Q: What is the target?

A: An SLH domain-containing protein from a Caldisericales bacterium, possibly just one domain of it. The binder is a nanobody. All structures and binding effects here are inferred by computation, not observed.

Q: Here is the target sequence: MTYLEAAKAKLNYPLTDNAFTLALTDRGLTASADYSNCSAFQLAYADTIMTLIHSPNVSEGGYSISMSERDNLLKLAQGIYEANGASSPMPKPTAKFVQRW

And the starting nanobody: EVQLVESGGGLVQPGGSLRLSCAASGRTSSLLTMAWFRQAPGQEREFVAGILLEYNFDLYADSVRGRFTNSRDNSKNTLYLQMNSLRAEDTAVYYCAASEGDSYRLLRRPGGFDYWGQGTLVTVSS

Folding the sequences together gives this model.
């Protein structure tokens, strides 16, 4: 199983392959390489969770996420970051949403 | 190589409380996920509550949210389920399950679990 396949199987929500691949690459992983549940993968997976719950496309079509499921996913991502000694990522182009809102 | 033993089931009145225990033994250091499922007569096993151990992440079925709480004692390899405000529809055999995987997707599915206890009966009746 590749990193890409593992990330998609763990999340099972409508992100593009490019979104998963970018998150993996940002953490130094090659999406087509053999999967290992290393810290870099866990952090990349948490990054995809954060992308999912903040994406404007999540609430459209067949990919609606209830408020309780969004809360579950947020808590999961926070737990993953905490277990790996990290805070929620500070995306470089994310202007004003980073902290106060 | 992992054994799970549930306890704490019994007869209780509606509105009452019970605390279930699941003691894990054997090669428990490989476990990443534990969960509670329940099965009423004629029904399939349904997810009640689960935990991804490495992330301290708890998940609850909507029908029990706010009433049931996971907790654990890592020194004793024991998962607890505190069940408050019990209702007749909570009557079931409760099973503890454990997995060496940590998939959020599979946390709610019986097929995602490698190890199962024998079950403990909870009866909620006036």
């Amino acid at each position: 199983m590749t990193y890409l396949e593992a990330a998609k199987a763990k999340l099972n929500y409508p992100l593009t392959d490019n979104a998963f691949t970018l998150a993996l690459t940002d953490r130094g992983l090659t999406a087509s390489a053999d999967y290992s549940n290393c810290s870099a993968f866990q952090l990349a997976y948490a990054d995809t969770i954060m992308t999912l719950i903040h994406s404007p496309n999540v609430s459209e079509g067949g990919y609606s996420i209830s408020m309780s499921e969004r809360d579950n996913l947020l808590k999961l991502a926070q737990g993953i970051y905490e277990a790996n000694g990290a805070s929620s990522p500070m995306p470089k182009p994310t202007a004003k949403f980073v902290q106060r809102w | 190589e992992v054994q799970l033993v549930e306890s704490g089931g019994g007869l209780v009145q509606p509105g009452g409380s019970l605390r279930l225990s699941c003691a894990a033994s054997g090669r428990t250091s490989s476990l990443l996920t534990m969960a509670w499922f329940r099965q009423a007569p004629g029904q399939e096993r349904e997810f009640v509550a689960g935990i991804l151990l490495e992330y301290n992440f708890d998940l609850y079925a909507d029908s029990v949210r706010g009433r049931f709480t996971n907790s654990r004692d890592n020194s004793k390899n024991t998962l607890y389920l505190q069940m408050n405000s019990l209702r007749a529809e909570d009557t079931a055999v409760y099973y503890c399950a454990a997995s060496e995987g940590d998939s959020y997707r599979l946390l709610r599915r019986p097929g995602g679990f490698d190890y199962w206890g024998q079950g403990t009966l909870v009866t909620v009746s006036s």

Where is the site?

A: It spans target helix residues including K10, Q42, Y45, E69, N72, L73, K75, L76 and I80, and loop residues N12, Y13, Y35 and N37. The nanobody approaches with CDR2 and CDR3. Numbering is sequential along each chain, not an antibody scheme. Each variant is compared with the reference, the best design so far.

Q: What does L59->F do in CDR2?

A: It ranks far lower. Leucine rests against target N72, whereas the phenylalanine variant has no reliable placement. A rigid ring may be too bulky there.

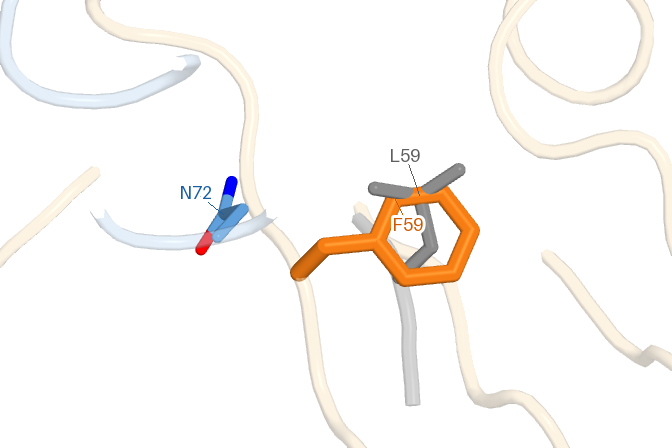
L59->F beside target N72, with old side chains gray, new ones orange and target residues blue. These views use one predicted model apiece and draw its polar contacts as dashes; the discussion ignores those that don't recur across predictions.

Q: And F57->Y with S103->N?

A: The pair is predicted to bind much more weakly. Binder F57 lies against target N72, K75 and L76, while S103 in CDR3 grazes A9 and K10. Both replacements are larger, but without a dependable model neither can be singled out.

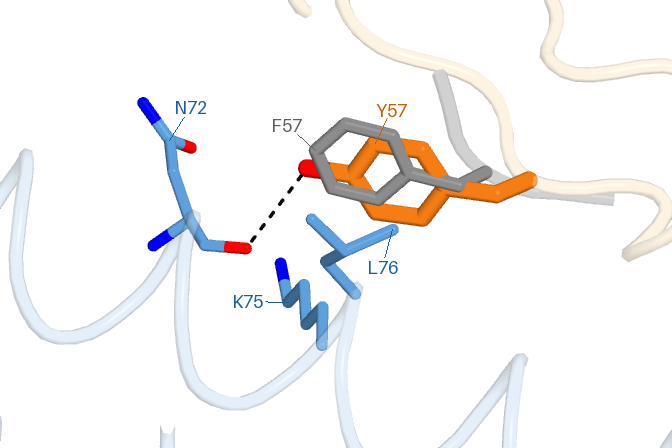
F57->Y near target N72, K75 and L76.

Q: What about L52->I with F57->G?

A: This ranks far lower, with no trustworthy arrangement. Branching changes at binder L52, which brushes target L76, and the F57 ring covering that same leucine disappears. Their separate effects are unknown.

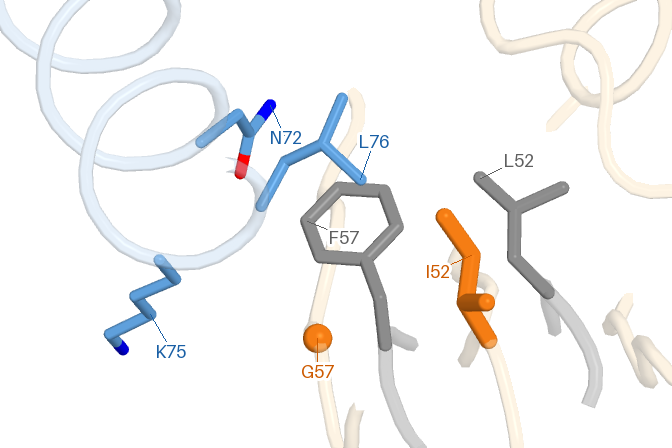
F57->G and L52->I near target N72, K75 and L76.

Q: How do Y55->F and G112->A fare?

A: They are predicted to boost binding, and become the reference. Binder Y55 hydrogen-bonds to target Q42 and touches G79, I80 and A83. F55 gives up that bond and, as the binder shifts, settles against Q42, Y45, L76 and I80, a largely hydrophobic patch that plausibly suits a plain ring. Binder L52 now rests on L76, E54 forms a salt bridge with K10, and D62 hydrogen-bonds to S68. Position 112 makes no lasting contact, though it may contribute indirectly.

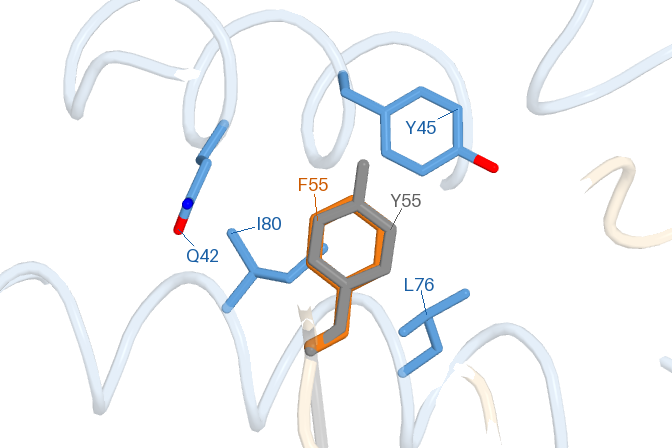
Y55->F near target Q42, Y45, L76 and I80, with the old binder laid onto the new pose.

Q: What happens with L106->G in CDR3?

A: It is expected to hurt. A faint contact with target N12 goes, although binder R65 gains a salt bridge to D71. The contacts explain little; glycine may loosen the loop.

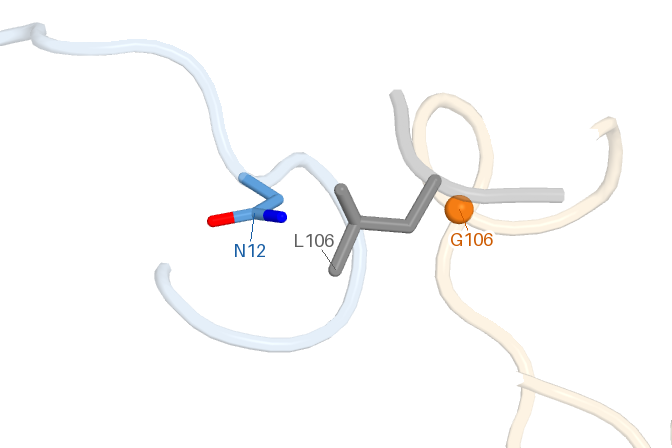
L106->G beside target N12.

Q: And S103->D?

A: It is predicted to bind far worse, with no convincing placement. The serine skims target A9, K10, L11 and N12, where a larger, charged group may not fit.

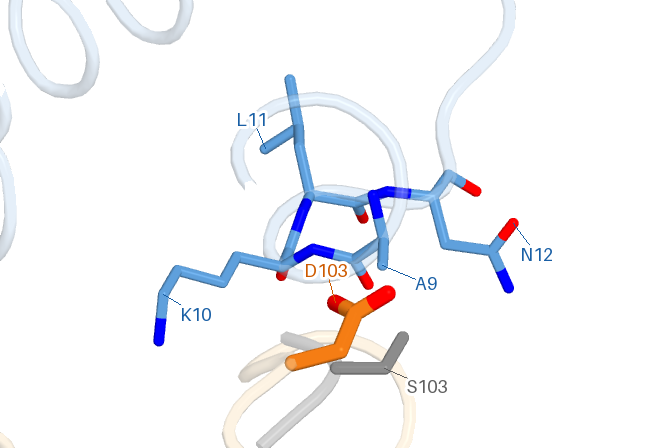
S103->D near target A9, K10, L11 and N12, with the variant laid onto the earlier pose.

Q: What does F55->L do?

A: It ranks far lower, and its position on the target is uncertain. Leucine is hydrophobic too, but probably cannot match a flat ring's coverage of target Q42, Y45, L76 and I80.

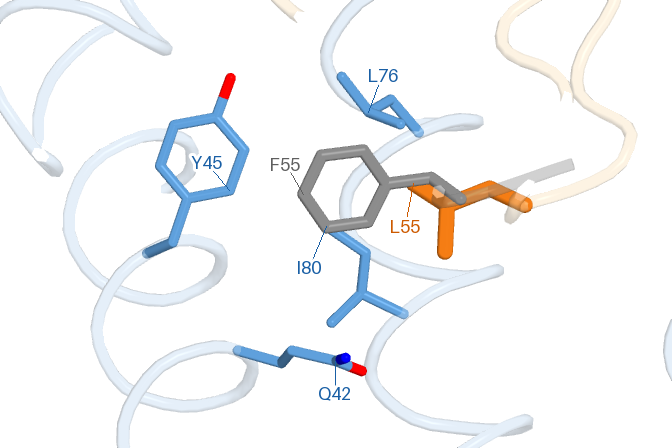
F55->L near target Q42, Y45, L76 and I80.

Q: What about E54->F, F55->Y, Y104->F and L106->G together?

A: They are predicted to diminish binding greatly, and give no reliable model. The mutations remove binder E54's charge opposite target K10 and Y104's hydroxyl, which bonds to E69, while restoring the hydroxyl at 55. Only L106->G already has a result alone, an unfavorable one, so blame cannot be apportioned.

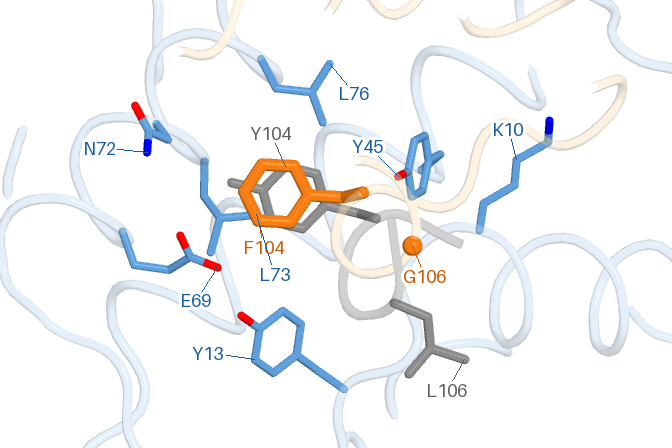
Y104->F and L106->G, with target K10, Y13, E69, L73 and L76.

Q: How does F57->G do alongside L59->V?

A: It ranks about level, and the reference stays. Binder G57 only brushes target L76, V59 still meets N72, and F55 loses L76. Possibly in compensation, E54 reaches N37 and makes a backbone hydrogen bond with Q42, while Y60 makes one with N72. The ring at 57 seems dispensable in this setting.

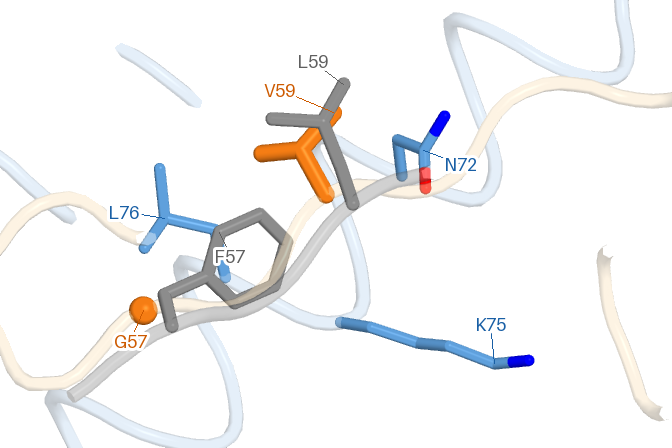
F57->G and L59->V near target N72, K75 and L76.

Q: And Y104->W?

A: It is expected to hurt badly. Binder Y104 sits among target Y13, E69, L73 and L76, its backbone hydrogen-bonded to that of K10. The tryptophan variant finds no dependable fit, suggesting that the double ring is too large.

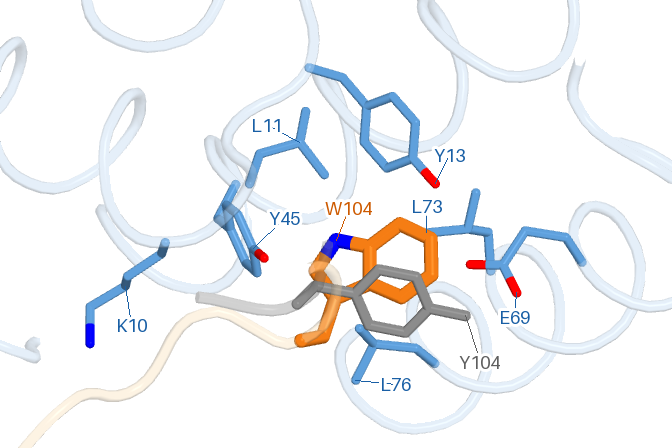
Y104->W near target K10, Y13, E69, L73 and L76, with the variant laid onto the earlier pose.

Q: What comes of F113->Y in CDR3?

A: It ranks higher and becomes the reference. Neither residue holds contact with the target, yet binder E54 now leans on N37 and S103 hydrogen-bonds to N12. The effect is presumably indirect, perhaps through loop shape.

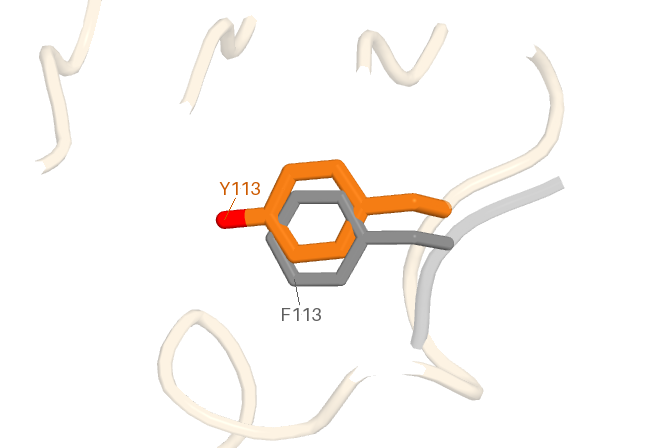
F113->Y, with no target residue close enough to draw.

Q: What about L31->I, D58->N, G101->S and Y104->F?

A: This variant is predicted to bind more tightly, and all its mutations carry forward. Only position 104 touches the target consistently. F104 gives up Y13 and E69, including the hydrogen bond to E69, but keeps the K10 backbone bond and lies against N72, L73 and L76. Binder E54 adds hydrogen bonds with Y35 and, through backbone, Q42. A plain ring may suit those leucines, but no mutation here is isolated.

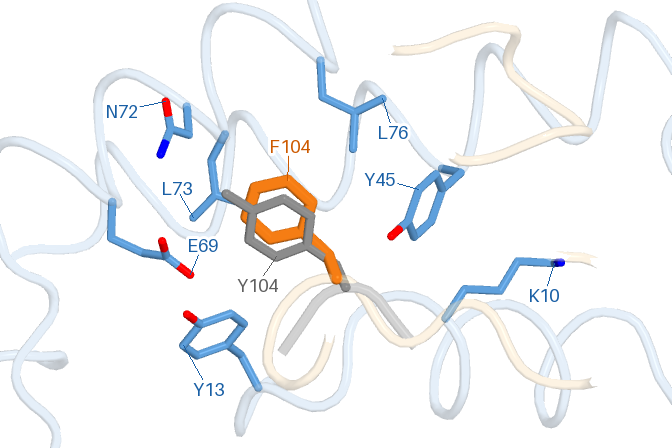
Y104->F near target K10, Y13, E69, N72, L73 and L76.

Q: And F55->Y, F57->L, F104->K and R105->N?

A: Together they rank far lower, with no credible placement. All the binder rings around target L76 change, and R105, which lies along N12 and Y13, is shortened. Lysine's charge beside L73 and L76 is one plausible cost among several.

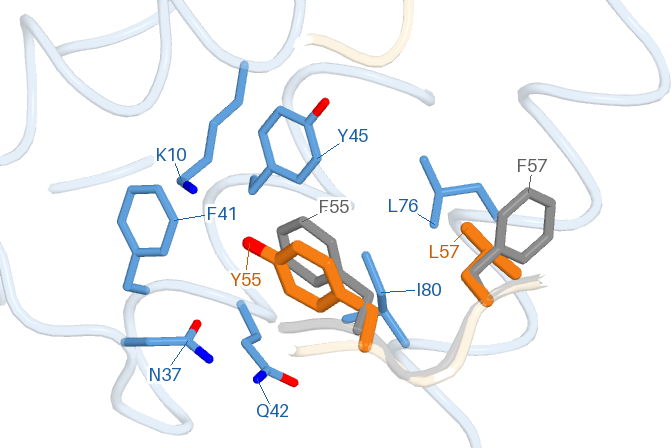
F55->Y and F57->L near target Q42, Y45, L76 and I80, with the variant laid onto the earlier pose.

Q: How does L59->M with D102->E turn out?

A: It is predicted to bind much more weakly. Binder M59 still touches target N72, and E102 retains the K10 salt bridge but not aspartate's close packing. L52 loses L76, and E54 loses its packing with N37 and its backbone bond with Q42. Either longer side chain might nudge the binder out of place.

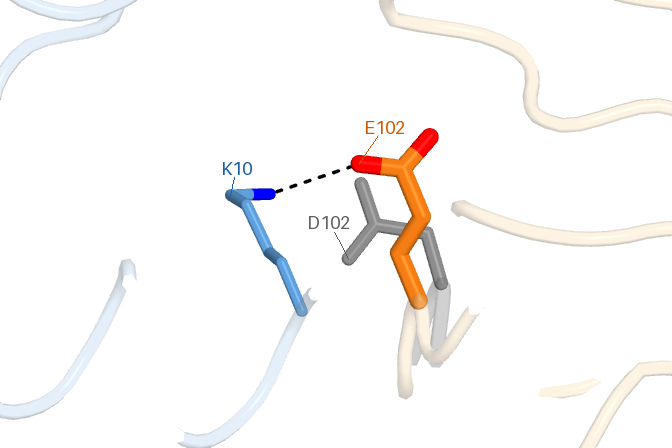
D102->E beside target K10.

Q: And D102->Y?

A: It ranks far lower, and the arrangement is unresolved. Aspartate nestles against target K10 and pairs with its charge. Tyrosine cannot form that salt bridge and adds bulk, either of which could matter.

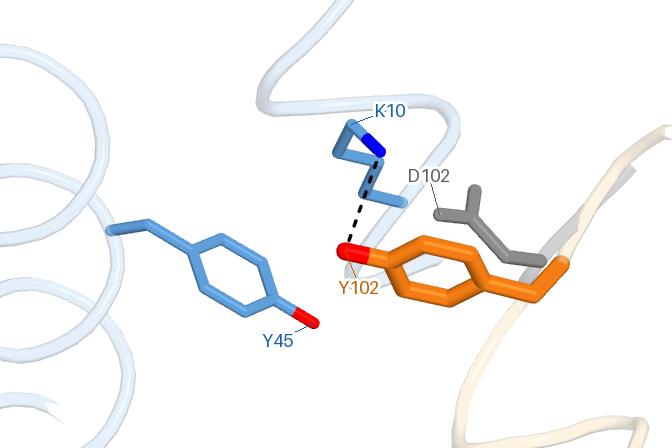
D102->Y near target K10 and Y45.

Q: What do R109->L and G111->S do in CDR3?

A: Predicted binding is essentially unchanged, so the reference stays. Neither position engages the target before or after, and binder F104's added contact with E69 brings no evident benefit.

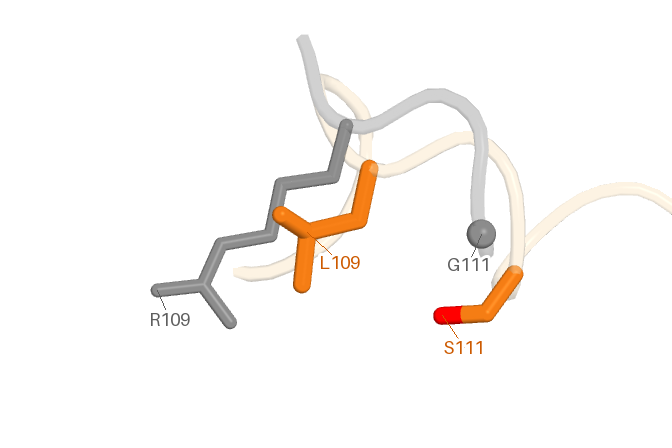
R109->L and G111->S, with no target residue close enough to draw.

Q: What about F55->Y alone?

A: It is predicted to bind worse. Binder Y55 keeps Q42, Y45, L76 and I80, and hydrogen-bonds to target K10. E54 trades its bonds with Y35 and Q42 for one with N37, and F104 touches E69. The hydroxyl seems to disturb the neighboring polar network more than it adds.

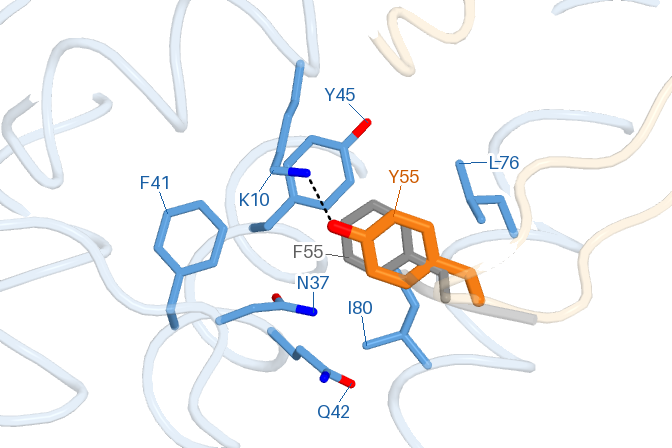
F55->Y near target K10, N37, Q42, Y45, L76 and I80.

Q: And S103->G with F104->N?

A: They are expected to hurt greatly, and yield no reliable model. Glycine lacks the hydroxyl that binder S103 offers target N12, and small, polar asparagine probably covers L73 and L76 poorly. Either could be responsible.

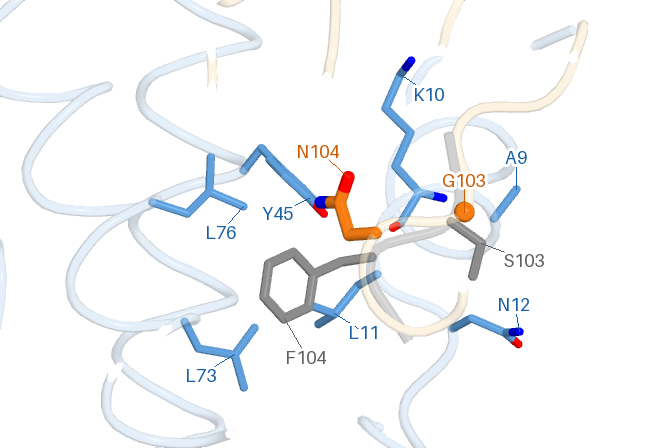
F104->N and S103->G near target K10, N12, L73 and L76, with the variant laid onto the earlier pose.

Q: Which design is best overall?

A: The one carrying L31->I, Y55->F, D58->N, G101->S, Y104->F, G112->A and F113->Y. It ranks far higher than the start, with moderate confidence in its predicted interface.

Its sequence is: EVQLVESGGGLVQPGGSLRLSCAASGRTSSILTMAWFRQAPGQEREFVAGILLEFNFNLYADSVRGRFTNSRDNSKNTLYLQMNSLRAEDTAVYYCAASESDSFRLLRRPGAYDYWGQGTLVTVSS

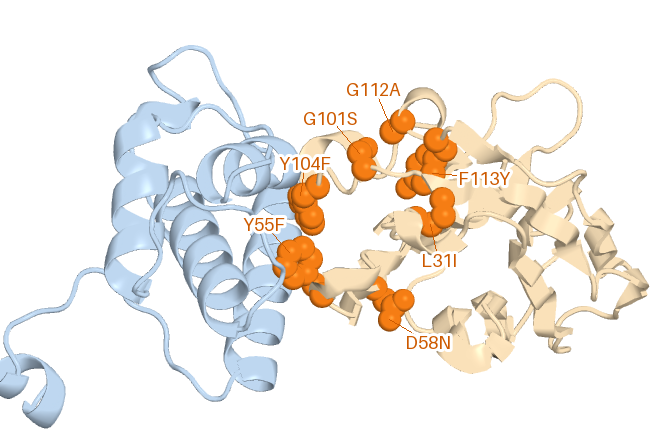
The final complex, target pale blue and binder pale orange, with side chains that differ from the start as orange spheres.

Q: What does this target want from a binder?

A: The predictions favor hydrophobic cover around target L76. Binder F55 lies against Y45, L76 and I80, and F104 against L73 and L76, supported by L52 and F57. Phenylalanine outranks tyrosine and leucine at 55, while either phenylalanine or tyrosine serves at 104. Position 59 appears to suit a compact aliphatic residue beside N72.

They also favor acidic partners for target K10: binder D102, and E54, which reaches Y35, N37 and Q42 as well. Small, polar S103 bonds to N12, with R105 alongside N12 and Y13. Away from the interface, tyrosine is preferred at 113.

They disfavor phenylalanine at 59, tyrosine at 102, aspartate at 103, tryptophan at 104 and glycine at 106. Binder R65 remains near the like charge of target K75, a possible liability that no variant tests.